Biochemist: The target is a sugar ABC transporter permease from Pseudanabaena, possibly just one domain, with this sequence: MAVNVYVNLEVVDPSLDAEDLQGATRNLLKQVRAVDGVESADLIAVTDVPEGAMALGGFVVGLLTAEVSAANLQKLGGFLKDRIVGKTLKMSVEAYGKKIAIEGSSQVEFEYALQKANEQIAQWASESQSGN

The starting design is a 74-residue minibinder: MKKKKYIPAYIAKAEDGNYYLTVPYNMKPKELEIGEVRKLFSPAILGSEIVSYELFKVKSYEEAFDLYLKKINQ

In silico complex, binder last:
């Protein structure tokens, strides 16, 4: 059964000020929207997150969300790995009412974590469908 | 093999029932007050209060993530 997962991505780059970081994030957002299996993606409104997040124009700086099919989560992750060289990428994936948080400052770490997260989500899918 | 340093892995259980992982590479492994652990997590990613946490000494992020998955699956 095909299921969508919800992904929050935070791009962390201390070398960029807020405006430059948000510009990089908006550029990434356009590219994420074009990845196979991504049904939607957008910035996250500051009113949708706990207090303490930096915002520009009502949107959290460096943060985007995406709805992607579970089958294409690895494809999205491979794309992200290739585009976020030298930056820390923090990500949470929510599926089946559960979350996995991923943090990677290298392509190898991010790829490992995302691959394992995808396997975990598949396991959750199996458990949900078996009626346990 | 004493030349490799361990890095800290903090695995926090939040009030939302989820577990969260952070691996601050530039810190040495050390027990912290729970409010200090909270500061290690992005509020945009972890949005609820932390109930408890565990500290692990690991050699790599991959090791930390494996421990994190075991925690999620218990």
């Amino acid at each position: 059964m095909a299921v969508n997962v919800y992904v929050n991505l935070e791009v962390v780059d201390p070398s960029l000020d807020a405006e430059d970081l948000q510009g990089a994030t908006r550029n990434l957002l356009k590219q994420v929207r074009a990845v196979d299996g991504v049904e939607s993606a957008d910035l996250i409104a500051v009113t949708d997150v706990p207090e303490g997040a930096m915002a520009l124009g009502g949107f959290v700086v460096g943060l985007l969300t995406a709805e992607v099919s579970a089958a294409n989560l690895q494809k999205l992750g491979g794309f992200l790995k290739d585009r976020i060289v030298g930056k820390t990428l923090k990500m949470s994936v929510e599926a089946y009412g559960k979350k996995i948080a991923i943090e990677g400052s290298s392509q190898v770490e991010f790829e490992y974590a995302l691959q394992k997260a995808n396997e975990q989500i598949a396991q959750w899918a199996s458990e949900s469908q078996s009626g346990n | 093999m004493k030349k490799k340093k361990y890095i800290p892995a903090y695995i926090a259980k939040a009030e939302d029932g989820n577990y969260y992982l952070t691996v601050p590479y530039n810190m040495k492994p050390k027990e912290l007050e729970i409010g200090e652990v909270r500061k290690l997590f992005s509020p945009a990613i972890l949005g609820s209060e932390i109930v408890s946490y565990e500290l692990f000494k690991v050699k790599s992020y991959e090791e930390a993530f494996d421990l994190y998955l075991k925690k999620i699956n218990q």

How does it sit?

Structural biologist: The binder's second helix, from Y61 to N73, lies against the target's I100 to E103 strand and E109 to W124 helix. Binder strand residues N18 and T22 reach target K99 and E103, while a binder loop around A44 meets target E10, L63 and K90. All structures and outcomes here come from computed models of the interface, not from measurements.

Biochemist: The first candidate carries N18Y. What happens?

Structural biologist: N18 rests against target K99 and hydrogen-bonds to its backbone. Predicted affinity is essentially unchanged. The tyrosine lies along target K98 and K99 and bonds to E94 instead, apparently an even trade. The starting design remains the baseline.

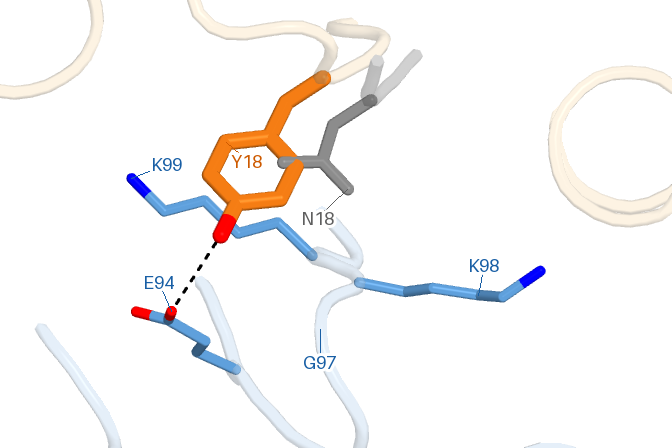
N18Y near target E94, K98 and K99, with the old side chain gray, the new one orange and target residues blue. Here and below, any dashes link polar atoms that lie close in one sampled model; the text follows the consensus of the predictions, so the two can differ.

Biochemist: What about Y20E, L21Q, P43E and D66S together?

Structural biologist: D66 hydrogen-bonds to target Y112; the others only brush the target. This candidate ranks about level. The Y112 bond disappears and E20 sits near the like-charged target E103, but binder I45 gains contact with target N8 to E10, perhaps compensating.

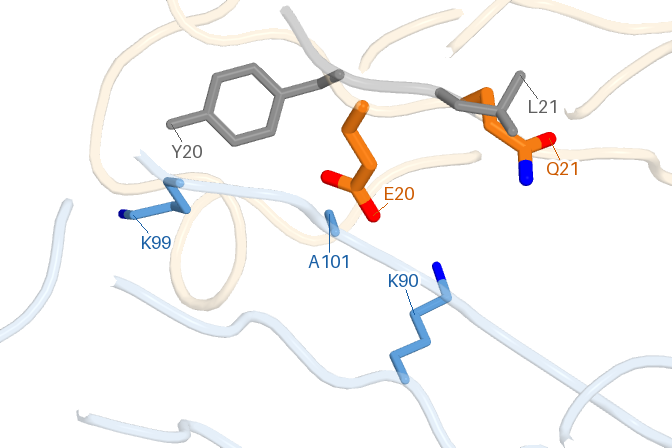
Y20E and L21Q with target K90, K99 and A101.

Biochemist: And Y61E alone?

Structural biologist: Y61 contacts target E103, E109 and A113, and hydrogen-bonds to the E103 backbone. The candidate is predicted to bind worse. Glutamate bonds to target S105, but probably suffers from losing the ring and putting negative charge beside E109.

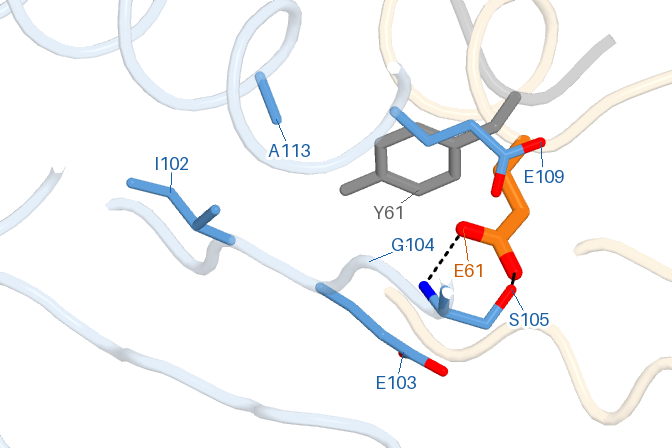
Y61E among target E103, S105, E109 and A113.

Biochemist: Suppose Y61L, F65M, D66Q and N73L come together?

Structural biologist: Besides Y61 and D66, that changes F65, nestled among target I100, I102, A113 and K116, and N73, bonded to Q120. Predicted affinity falls sharply, and the complex cannot be modelled reliably. Removing both rings may undermine the helix's fit, though no substitution is isolated.

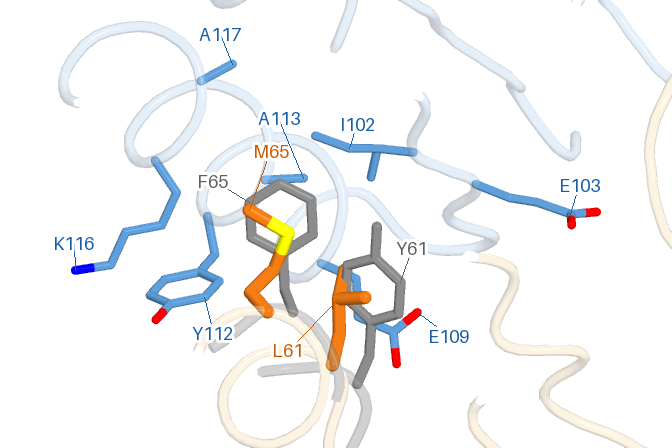
F65M and Y61L near target I102, E109, A113 and K116.

Biochemist: How does P43I with Y61W fare?

Structural biologist: P43 grazes target P50 and E51, and Y61 sits between the target's strand and helix. The pair ranks lower. Tryptophan keeps the backbone bond and reaches target Y112, while I43 meets G52 and A53. Those contacts offer no clear explanation.

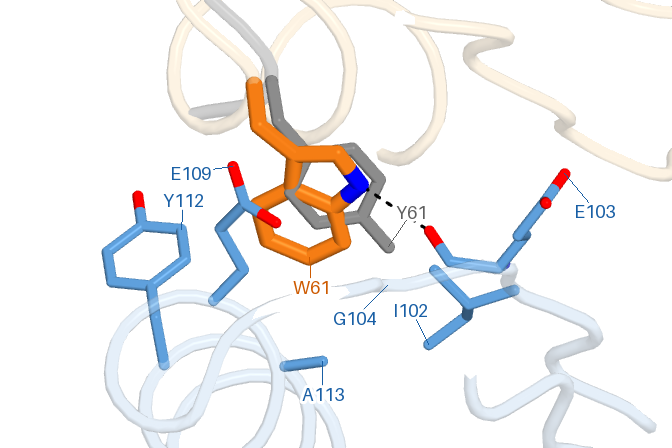
Y61W beside target E103, E109, Y112 and A113.

Biochemist: And Y25I with Y61F?

Structural biologist: Both tyrosines touch target E109; Y25 hydrogen-bonds to it, and Y61 to the E103 backbone. The ranking hardly moves. I25 lets go, while F61 keeps the ring contacts without the bond, suggesting that the ring matters more than its hydroxyl.

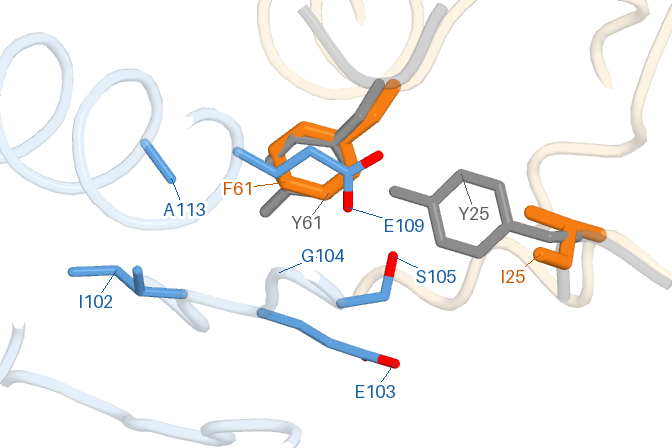
Y61F and Y25I near target E103, E109 and A113.

Biochemist: What follows from L21M, I45M, Y61D and Y68W?

Structural biologist: L21 skims target E103, I45 leans on K90, Y61 holds its usual site, and Y68 touches I100 and bonds to the A101 backbone. This candidate ranks far lower, with no dependable placement. Aspartate near target E109 could repeat the trouble with Y61E, but the other substitutions may contribute.

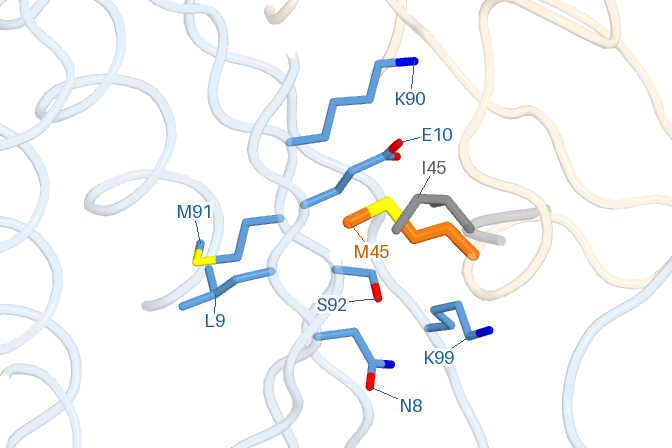
I45M near target E10, K90 and S92.

Biochemist: How about S42F and Y68F?

Structural biologist: S42 hydrogen-bonds to target E10, and Y68 to the A101 backbone. Predicted affinity falls, and the binder's position becomes uncertain. Neither phenylalanine side chain can form such a bond, which may be the cost.

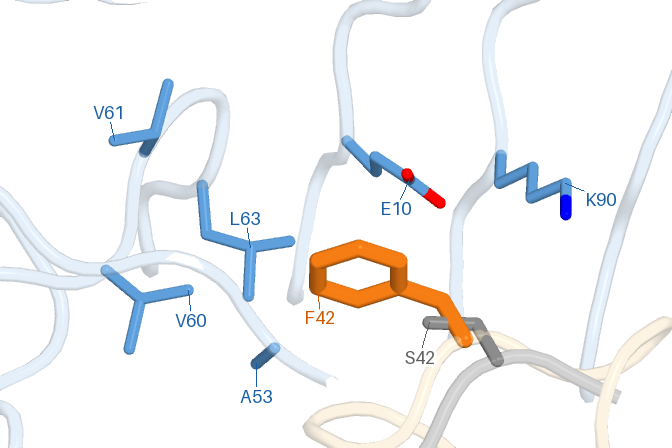
S42F near target E10, L63 and K90.

Biochemist: Does V23I make a difference?

Structural biologist: V23 has no consistent contact with the target. The candidate ranks much the same. Isoleucine only grazes target E103, so its extra carbon seems to add little.

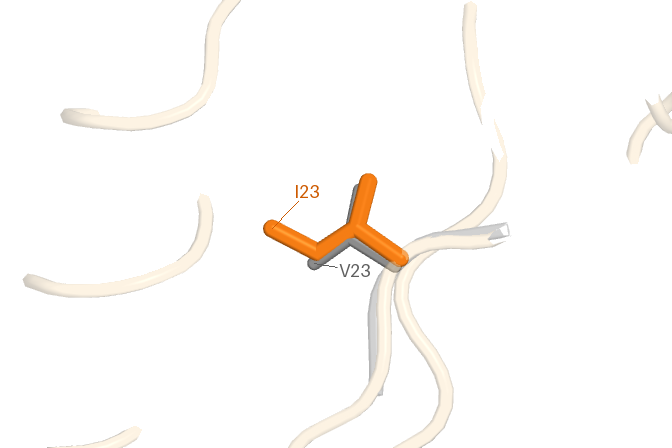
V23I, with no target residue close enough to draw.

Biochemist: And S42T?

Structural biologist: That again replaces the serine bonded to target E10. It is predicted to bind about as well as the baseline, still the starting design. Threonine rests against E10 and bonds to target K90 instead, plausibly swapping equivalent interactions.

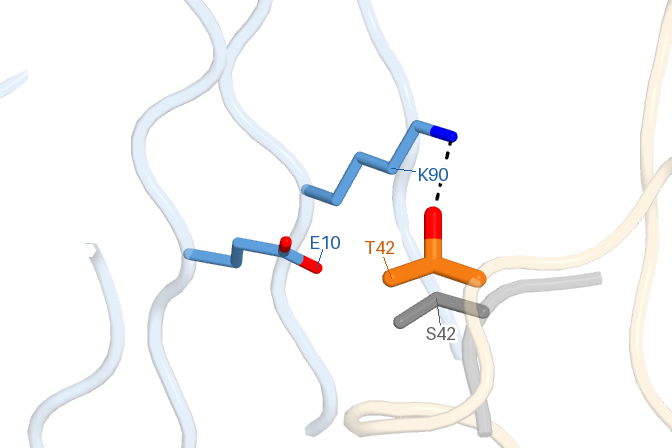
S42T with target E10 and K90.

Biochemist: What do L40V and E62I do?

Structural biologist: L40 makes no lasting target contact, and E62 lies against target Y112. The pair ranks higher and becomes the baseline. V40 stays clear, while I62 keeps the Y112 contact. A nonpolar side chain may suit that ring better, and it removes an acid near target E109, though neither substitution is tested alone.

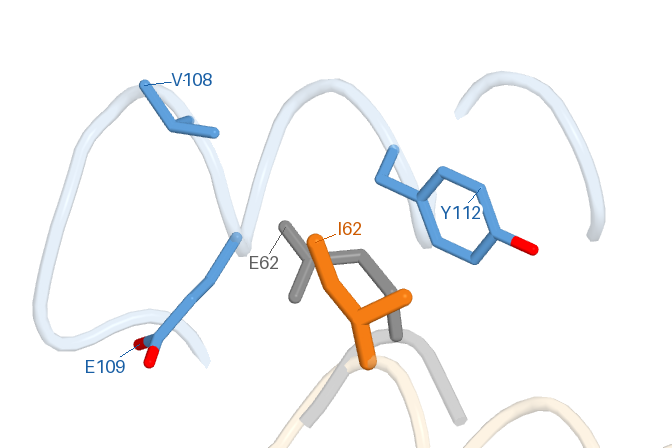
E62I beside target V108, E109 and Y112.

Biochemist: What does Y20F do on that background?

Structural biologist: Y20 now lies against target K99. Predicted affinity rises, so F20 is carried forward. The same contact persists. Shedding the hydroxyl might favor lying along the lysine's hydrocarbon stem, but the contacts alone don't explain the gain.

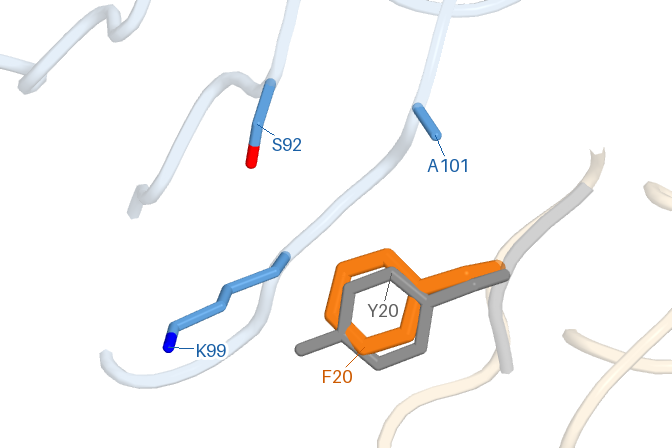
Y20F with target S92, K99 and A101.

Biochemist: Then P43A, A44I, L46A and S48E, all in one loop?

Structural biologist: A44 touches target L63, L46 brushes P50, and P43 and S48 make no regular contact. This candidate is predicted to bind better, and all four join the baseline. I44 settles across target N8 to E10 and K90 to S92. The backbones of A43 and I44 bond to E10, A46 meets V49, and E48 forms a salt bridge with K99. Replacing proline frees a backbone NH and isoleucine adds nonpolar surface, both plausible contributors, but the credit belongs to the group.

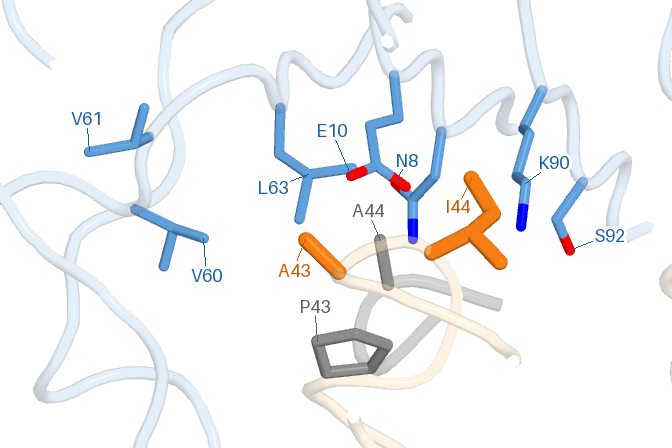
A44I and P43A near target N8, E10, K90 and S92.

Biochemist: What about G47P and E49K in the same loop?

Structural biologist: G47 just reaches target V49 and P50, while binder E49 has no stable partner. The candidate ranks much lower. Neither new residue engages the target, and binder T22, V40 and F41 lose their bonds to target K90. Proline may distort the loop, or the charge reversal may disfavor the lysine-rich surface.

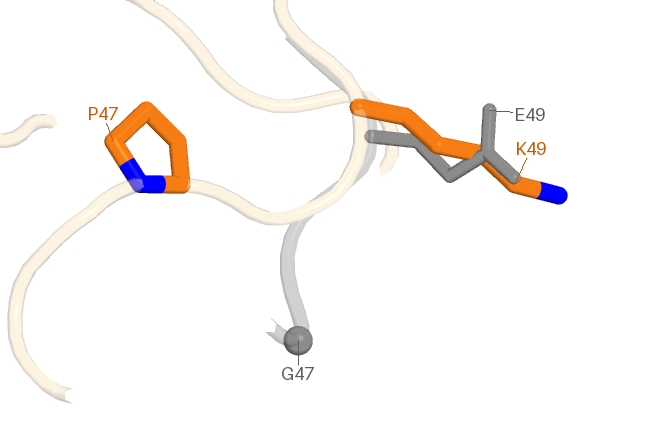
G47P and E49K, with the old binder laid onto the new pose and no target residue close enough to draw.

Biochemist: And F20E, Y61F, F65Y and Y68K?

Structural biologist: F20 touches target K99, Y61 and F65 line the target helix, and Y68 covers I100 and A101. Predicted affinity falls steeply, and no trustworthy arrangement emerges. Y61F is tolerated in an earlier candidate, so suspicion leans toward the others, which bring charge or polarity to largely nonpolar contacts.

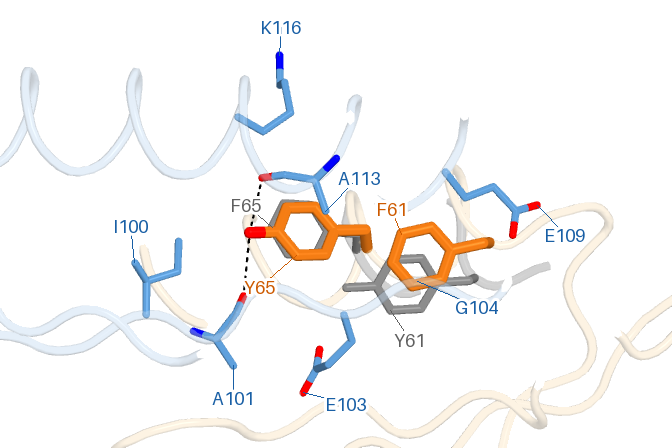
F65Y and Y61F near target I100, E103, A113 and K116.

Biochemist: What does V23I do on the present baseline?

Structural biologist: V23 now bonds to target E103 through its backbone. This time the candidate ranks lower. That bond survives, but binder D16 and F20 lose hold of target K99. With position 23 now engaged, extra bulk may shift the neighboring strand.

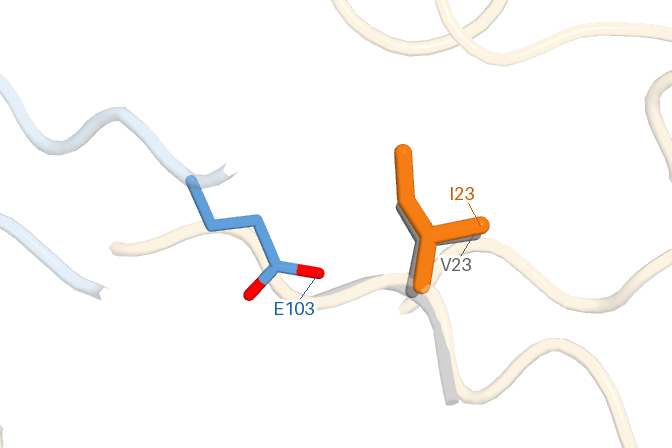
V23I beside target E103.

Biochemist: How do F20R and E48N fare?

Structural biologist: Both original residues contact target K99, E48 through a salt bridge. The pair is predicted to bind far worse. R20 puts positive charge beside K99, N48 scarcely reaches it, and bonds to target K90 vanish. Trading attraction for repulsion is the likely cause.

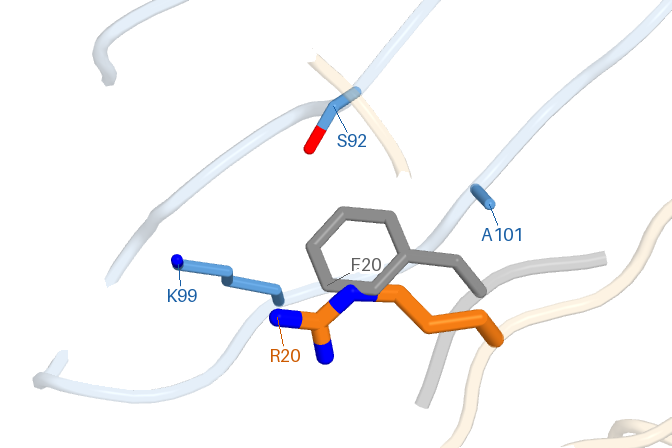
F20R near target S92, K99 and A101.

Biochemist: And I72Q?

Structural biologist: I72 sits against target I100 and Q120. Predicted affinity falls. Glutamine bonds to the target K99 backbone, but that apparently fails to repay the lost nonpolar contact.

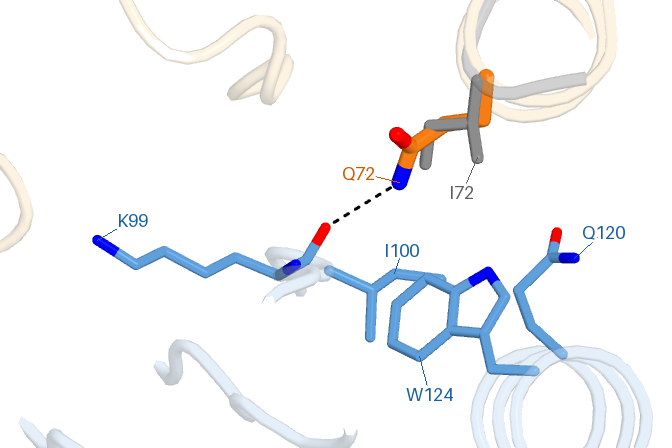
I72Q among target K99, I100, Q120 and W124.

Biochemist: What about L21V, E49D, D66E and Y68W?

Structural biologist: L21 skims target A101 and E103, E49 is unengaged, D66 bonds to Y112, and Y68 bonds to the A101 backbone. The candidate ranks far lower, without a credible docked model. Tryptophan may be too bulky at 68, though it never appears alone.

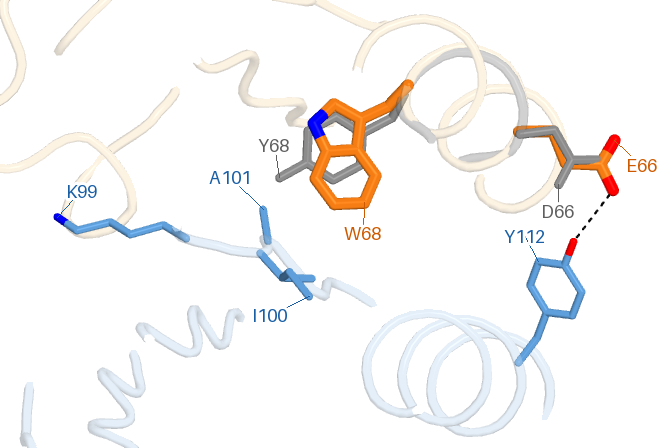
Y68W and D66E near target I100, A101 and Y112.

Biochemist: Which design is best overall?

Structural biologist: The one combining Y20F, L40V, P43A, A44I, L46A, S48E and E62I. It ranks far above the start and has a confidently predicted interface: MKKKKYIPAYIAKAEDGNYFLTVPYNMKPKELEIGEVRKVFSAIIAGEEIVSYELFKVKSYIEAFDLYLKKINQ

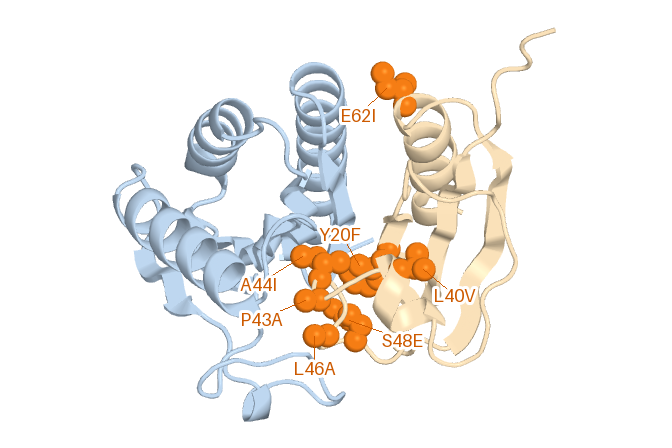
The final complex, with the target pale blue, the binder pale orange and side chains that differ from the start as orange spheres.

Biochemist: So what does this target want from a binder?

Structural biologist: The predictions favor a helix with an aromatic and nonpolar face: tyrosine or perhaps phenylalanine at 61, F65 and Y68 along the target's strand and helix, I62 against target Y112, and I72 against target I100. They also favor a loop that offers backbone hydrogen bonds to target E10 and K90, with a small hydroxyl side chain at 42 and isoleucine at 44. Around target K99, they prefer F20 with acidic D16 and E48 nearby.

They disfavor an acid at 61, glutamine at 72 and extra bulk at 23 once that position is engaged. On the weaker evidence of combined substitutions, they also argue against positive charge near target K99, replacing Y68, and putting proline at 47 with lysine at 49.